Shaping a nanobody against the phenol hydroxylase P2 protein

The binding site on the phenol hydroxylase P2 protein from Pseudomonadota poses a mixed chemical problem. Hydrophobic side chains lie among glutamines, acidic residues and exposed backbone, so a binder must cover nonpolar surface without leaving buried polar groups unpaired. Every structure and binding effect described here comes from computation rather than experiment.

Target sequence: MTSKVYLALQDNDTSRYIIEAIEQDNPEATIQYLPAMIRVESQGELIIRAETVSEKLGQDWDIQELQLNMITLGGNVDEDDDTFTLKWN

Starting nanobody, numbered sequentially along its chain: QVQLVESGGALVQPGGSLRLSCAASGFTFSKEPMRWYRQAPGKEREWVATIASSGGKTAYEDSVKGRFTISRDDARNTVYLQMNSLKPEDTAVYYCAKFNLRATSPDGGFSWGQGTQVTVSS

At the start, the binder's Arg35 and Tyr37 hydrogen-bond to the target backbone, and Trp47 lies against target Gln10 and Ile71. CDR2 meets target Leu68 in a helix, while CDR3 reaches across the strands. Each variant is built on and compared with the baseline, the best design so far.

The A52L variant, in CDR2, is predicted to bind far better. Ala52 only grazes target Leu68, whereas leucine rests against Gln64, Glu65 and Leu68 along the helix. Nearby, binder Pro33 and Ser53 gain contacts with target Gln64, and Thr50 with Gln67, although the backbone of binder Tyr60 loses its hydrogen bond to target Gln10. The larger nonpolar side chain probably fills space that alanine leaves empty. A52L joins the baseline.

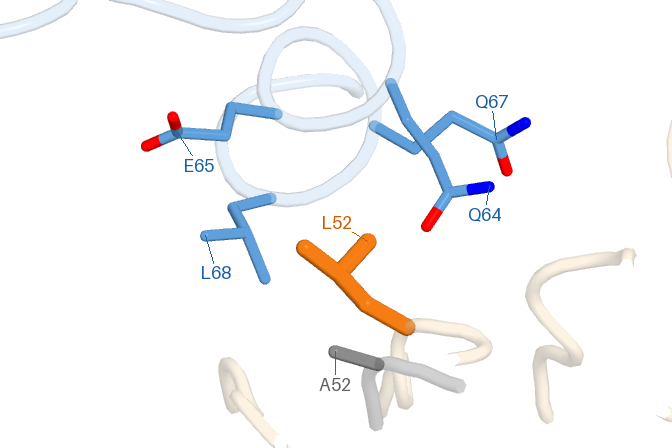
A52L, with the old side chain in gray, the new one in orange, and target Gln64, Glu65, Gln67 and Leu68 in blue. Throughout, dashed lines are the polar contacts of just the one model drawn; the text goes by what most predictions agree on, which may be fewer bonds.

With P33T and R35G in CDR1 and A59G in CDR2, the binder is expected to engage the target far less strongly. In the baseline, Pro33 touches target Gln64 and Gln67, Arg35 bonds to the backbone of Gln67 and Met70, and Ala59 meets Leu68. The variant cannot be placed reliably, so its contacts are unknown. Losing the arginine's hydrogen bonds is a plausible cause, but no replacement is isolated.

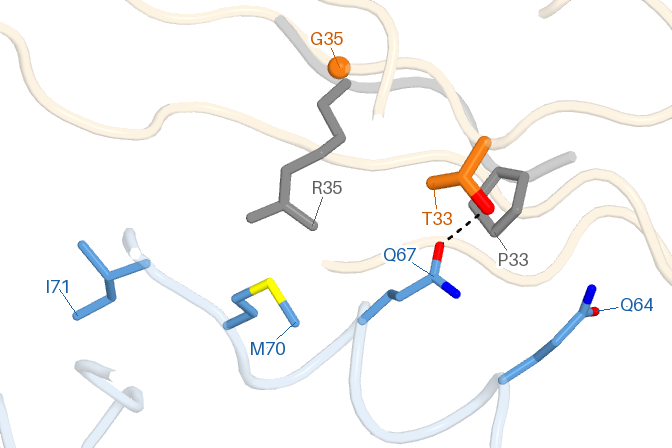
P33T and R35G beside target Gln64, Gln67, Met70 and Ile71.

For A59F in CDR2, the computed verdict is a much impaired binder. Phenylalanine keeps alanine's contact with target Leu68 and adds Glu65, but the binder shifts. Its Arg35 and Tyr37 lose hydrogen bonds to the backbone of target Met70 and Ile71, and Trp47 leaves target Gln10. The ring seems to win local contact by displacing the rest of the interface.

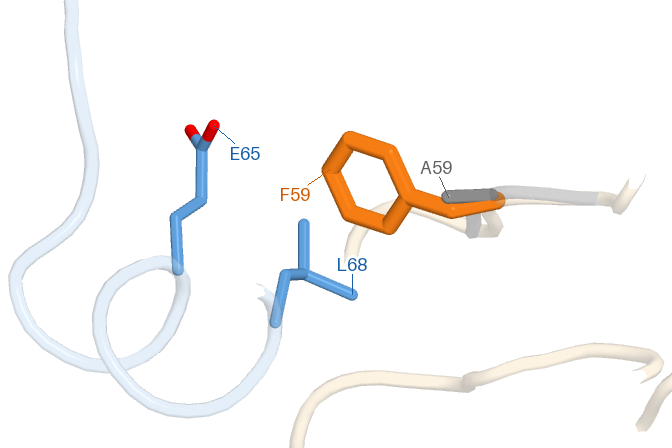
A59F near target Glu65 and Leu68, with the old binder overlaid on the new pose.

L101F, in CDR3, is predicted to leave the nanobody less able to bind. Leucine and phenylalanine both lie against target Glu79, and the contacts do not explain the decline.

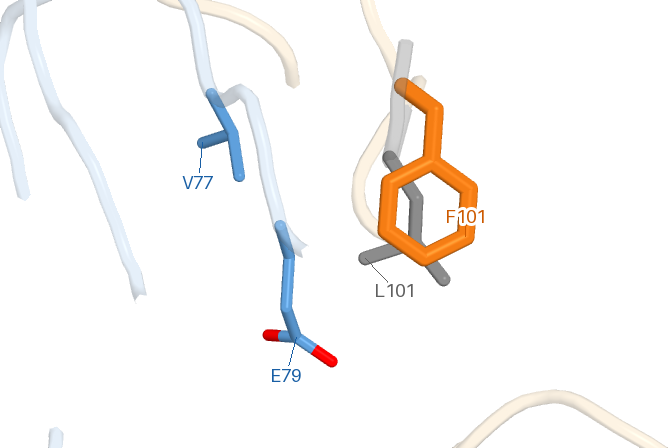
L101F beside target Val77 and Glu79.

Modelled binding is greatly impaired when S53I in CDR2 accompanies R102Y and S105T in CDR3. Tyr102 gains a backbone hydrogen bond with target Val77 and contact with Asp78. However, Ile53 loses serine's hydrogen bonding to target Gln64, Thr105 loses a bond to Asp78's strand neighbour Asn76, and binder Leu52 slips off target Glu65. These losses may together outweigh the gain, though the blame cannot be divided.

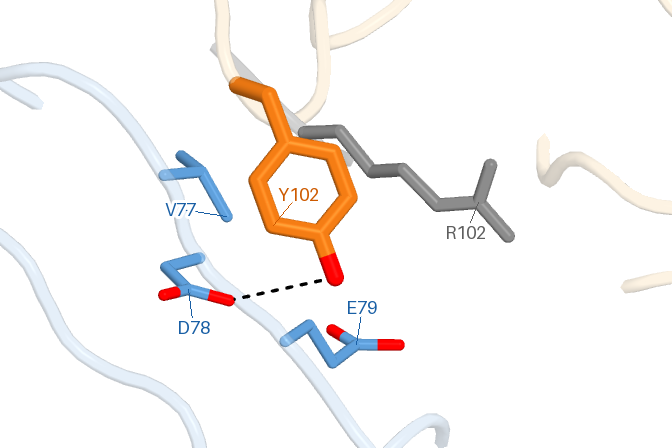
R102Y beside target Val77, Asp78 and Glu79.

The L52S variant is computed to engage the target far less strongly than the baseline. Serine gives up leucine's hold on target Gln64 and Glu65 and only brushes Leu68, while binder Pro33 and Ser53 lose contacts with Gln64. This nearly reverses A52L, supporting the idea that nonpolar bulk here also steadies neighbouring residues.

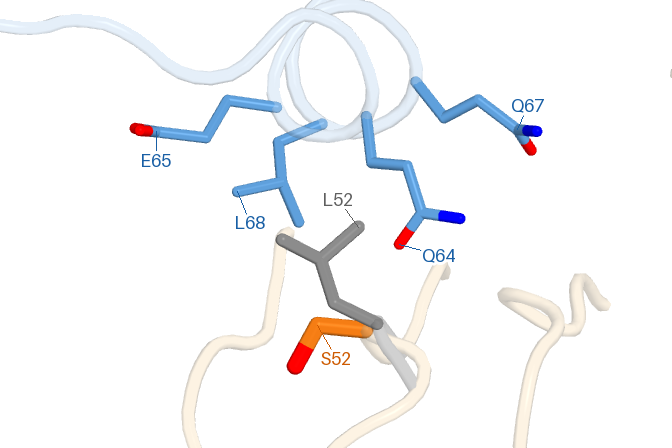
L52S beside target Gln64, Glu65, Gln67 and Leu68.

For G109A in CDR3, the prediction is a roughly equivalent binder. Glycine's backbone hydrogen bond with target Gly75 gives way to faint contact with Leu73 and Val77. Among other changes, binder Phe110 leaves target Leu73 while Phe99 reaches target Phe84, so gains and losses may cancel. The baseline keeps glycine.

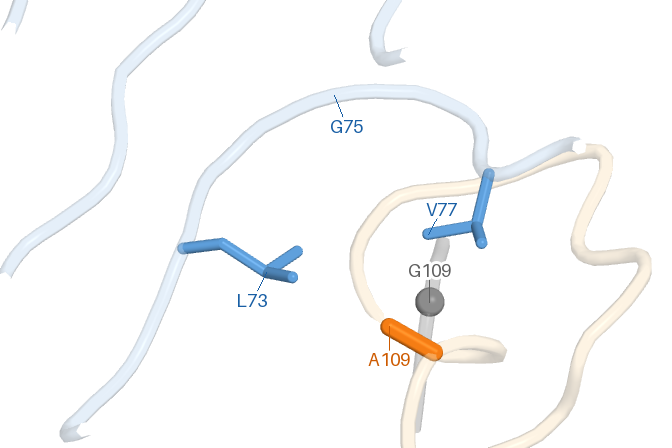
G109A beside target Leu73, Gly75 and Val77.

L101K is expected to leave the nanobody about as able to bind as before. Lysine keeps the contact with target Glu79 and adds a hydrogen bond between their backbones, but no salt bridge appears, and binder Phe110 loses target Leu73. Placing opposite charges near each other does not guarantee a benefit, and the replacement is not adopted here.

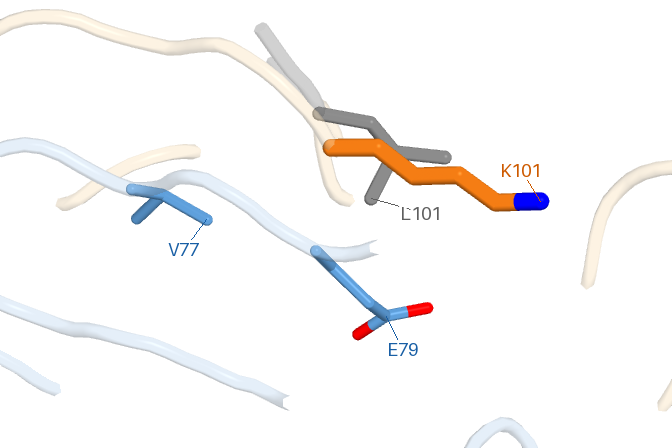
L101K beside target Val77 and Glu79.

Predicted binding is essentially unchanged by S53G in CDR2. Serine hydrogen-bonds to target Gln64, whereas glycine makes no lasting contact. Such bonds may be worth little because water can satisfy the same groups. Ser53 stays.

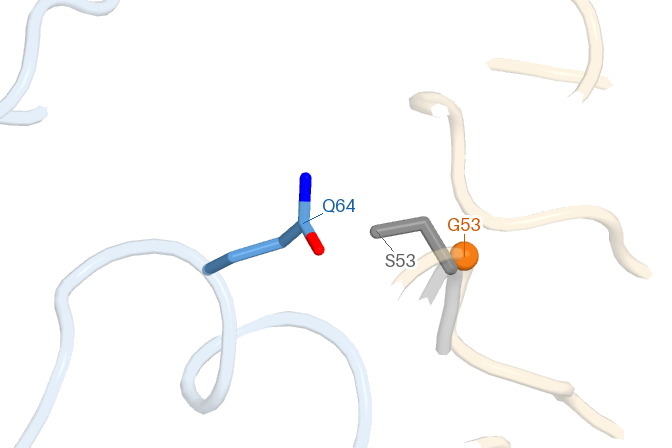
S53G beside target Gln64.

In the model, the G109M variant engages the target about as strongly as the baseline. Methionine trades the backbone bond with target Gly75 for packing against Leu73, Gly75 and Trp88. There appears to be room for a long side chain but little net reward, and it is not carried forward.

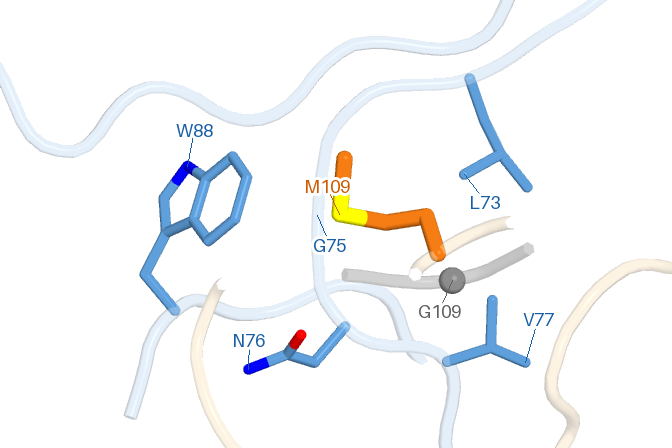
G109M among target Leu73, Gly75, Asn76, Val77 and Trp88.

K31Q and P33Q in CDR1, with T50Q in CDR2, yield a binder predicted to be severely impaired. The original residues all meet the target helix, Lys31 through a backbone bond to Gln64, Pro33 against Gln64 and Gln67, and Thr50 against Gln67. No dependable arrangement emerges for the variant. Longer side chains at 33 and 50 might crowd the helix, but that is conjecture.

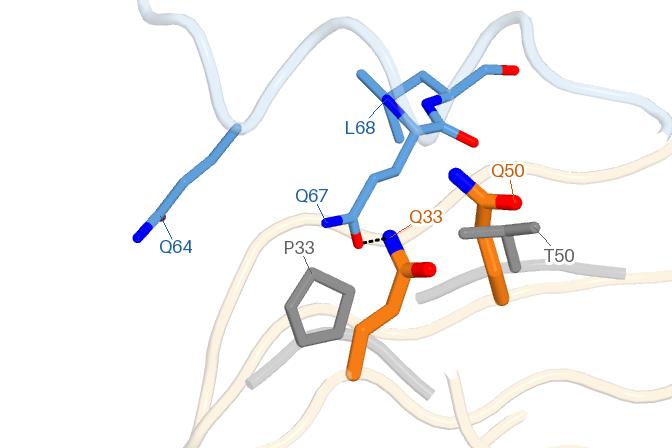
P33Q and T50Q beside target Gln64, Gln67 and Leu68.

The CDR3 replacements N100W, A103W and G109H are expected to leave the nanobody far less able to bind. Trp100 finds no stable partner, Trp103 reaches target Trp88, and His109 bonds to the Gly75 backbone while spreading over Leu73, Asn76 and Val77. Meanwhile, binder Pro33 and Leu52 lose target Gln64, and Thr50 loses Gln67. A bulkier CDR3 may gain its contacts at the expense of the grip on the helix.

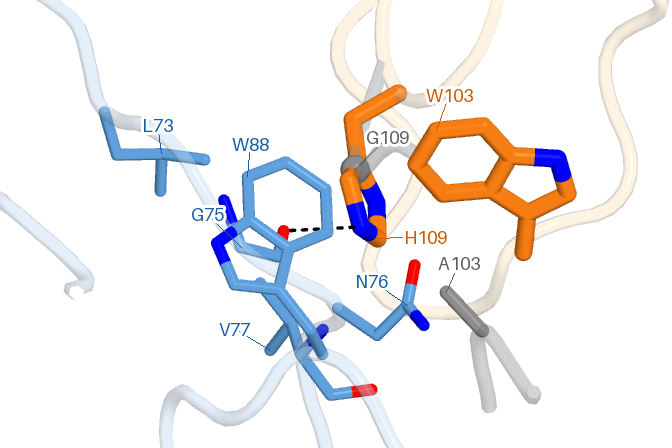
G109H and A103W among target Leu73, Gly75, Asn76, Val77 and Trp88.

Computed binding is improved by F99L, L101K and P106E, all in CDR3. Leu99 retains phenylalanine's contacts with target Gln67 and Met70 and exchanges Leu73 for Val77. Lys101 now forms a salt bridge with target Glu79 as well as the backbone bond, while position 106 has no persistent contact before or after. Since L101K alone is neutral, the gain seems to need at least one of its companions; perhaps the smaller Leu99 lets the charges pair. All three replacements enter the baseline.

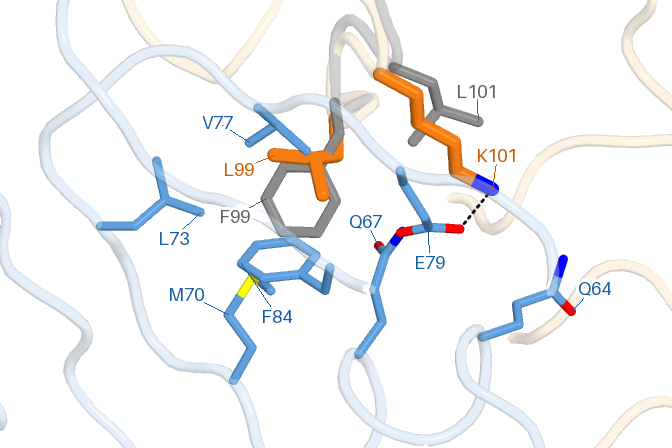
F99L and L101K with target residues including Gln67, Met70, Leu73, Val77 and Glu79.

The F110D variant, in CDR3, is predicted to engage the target far less strongly than this new baseline. Phenylalanine covers target Leu73, whereas aspartate holds no steady contact. Binder Leu99 also loses target Met70, and Arg35 its bond to the Gln67 backbone. A short, charged side chain is probably a poor partner for this hydrophobic patch.

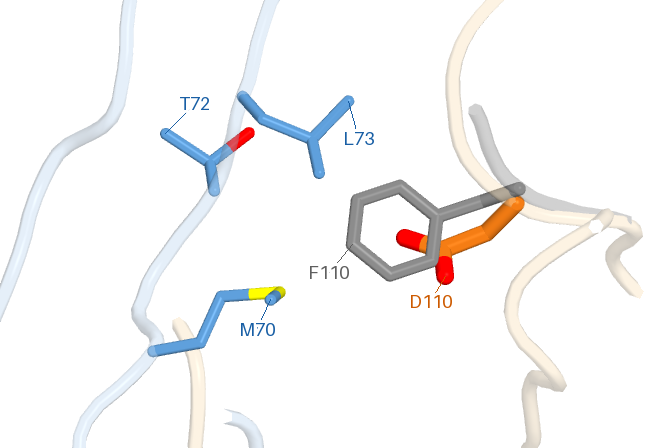
F110D beside target Met70, Thr72 and Leu73.

For K101Y, A103P and G108E in CDR3, the modelled verdict is a comparable binder. Tyr101 gives up the salt bridge and backbone bond to target Glu79, but lies against Val77 and Glu79 and hydrogen-bonds to Gln67. Pro103, which has no backbone NH, loses the bond with target Val77 and touches Asn76, and Glu108 finds no regular partner. The new contacts may compensate for the old, and the baseline stands.

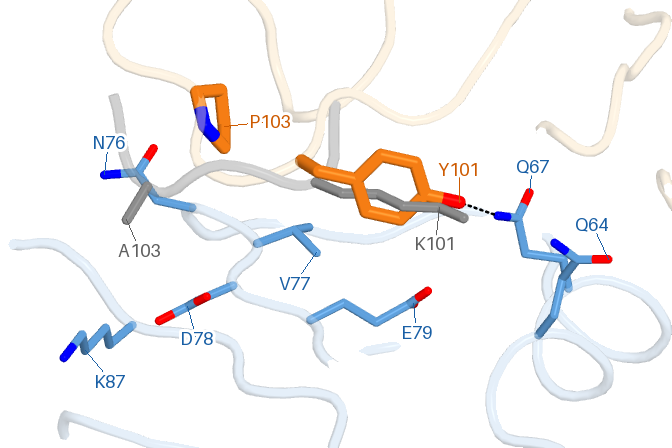
K101Y and A103P with target residues including Gln67, Asn76, Val77 and Glu79.

P33A, in CDR1, is expected to leave binding much as it is. Alanine touches target Gln64 and Gln67 just as proline does, suggesting that a compact side chain suffices and that loss of the ring alone does not explain the earlier combinations containing P33T or P33Q. Pro33 is retained.

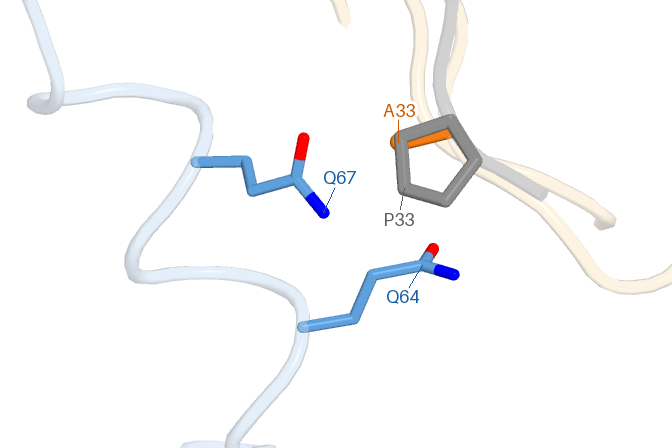
P33A beside target Gln64 and Gln67.

Predicted binding is impaired by L52D in CDR2 with A103S and F110Y in CDR3. Ser103 keeps the backbone bond with target Val77 and adds one through its side chain, and Tyr110 still covers target Leu73. Asp52, however, loses target Gln64 and Glu65 and scarcely reaches Leu68. Given L52S, it is the likeliest cause, especially with acidic Glu65 nearby, although it is not tested alone. None of these replacements is kept.

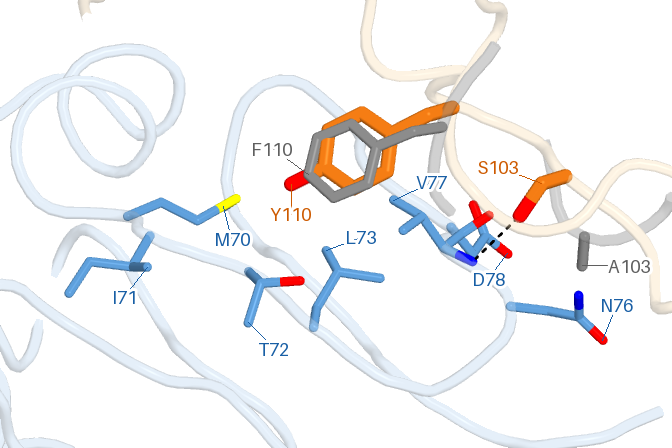
A103S and F110Y with target residues including Met70, Leu73, Asn76 and Val77.

The best design overall carries A52L, F99L, L101K and P106E. Its interface is modelled with confidence, and it is predicted to bind far better than the starting nanobody.

Final sequence: QVQLVESGGALVQPGGSLRLSCAASGFTFSKEPMRWYRQAPGKEREWVATILSSGGKTAYEDSVKGRFTISRDDARNTVYLQMNSLKPEDTAVYYCAKLNKRATSEDGGFSWGQGTQVTVSS

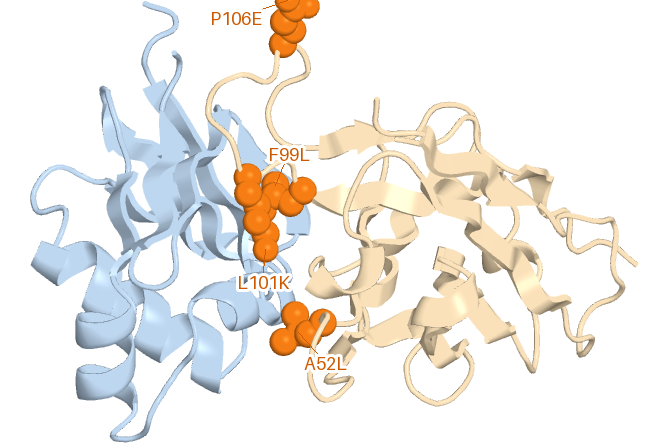
The whole final complex, with the target in pale blue, the binder in pale orange and the side chains that differ from the start as orange spheres.

The predictions favor a binder that holds the target's helix and strands together. The clearest preferences are leucine at binder position 52, against target Gln64, Glu65 and Leu68, and an aromatic ring at 110, over target Leu73. Between them, binder Arg35 and Tyr37 satisfy the target backbone and Trp47 covers Ile71, although none is tested individually. Compact residues suit binder positions 33 and 59. Leu99, Lys101 and Glu106 are favored as a set, with the lysine pairing with target Glu79, while positions 53 and 109 tolerate some variety.

The predictions argue against small or polar residues at 52, aspartate at 110, a large ring at 59, and loading CDR3 with several bulky side chains at once. Against this target, a new contact appears to help only if the established interface largely stays in place.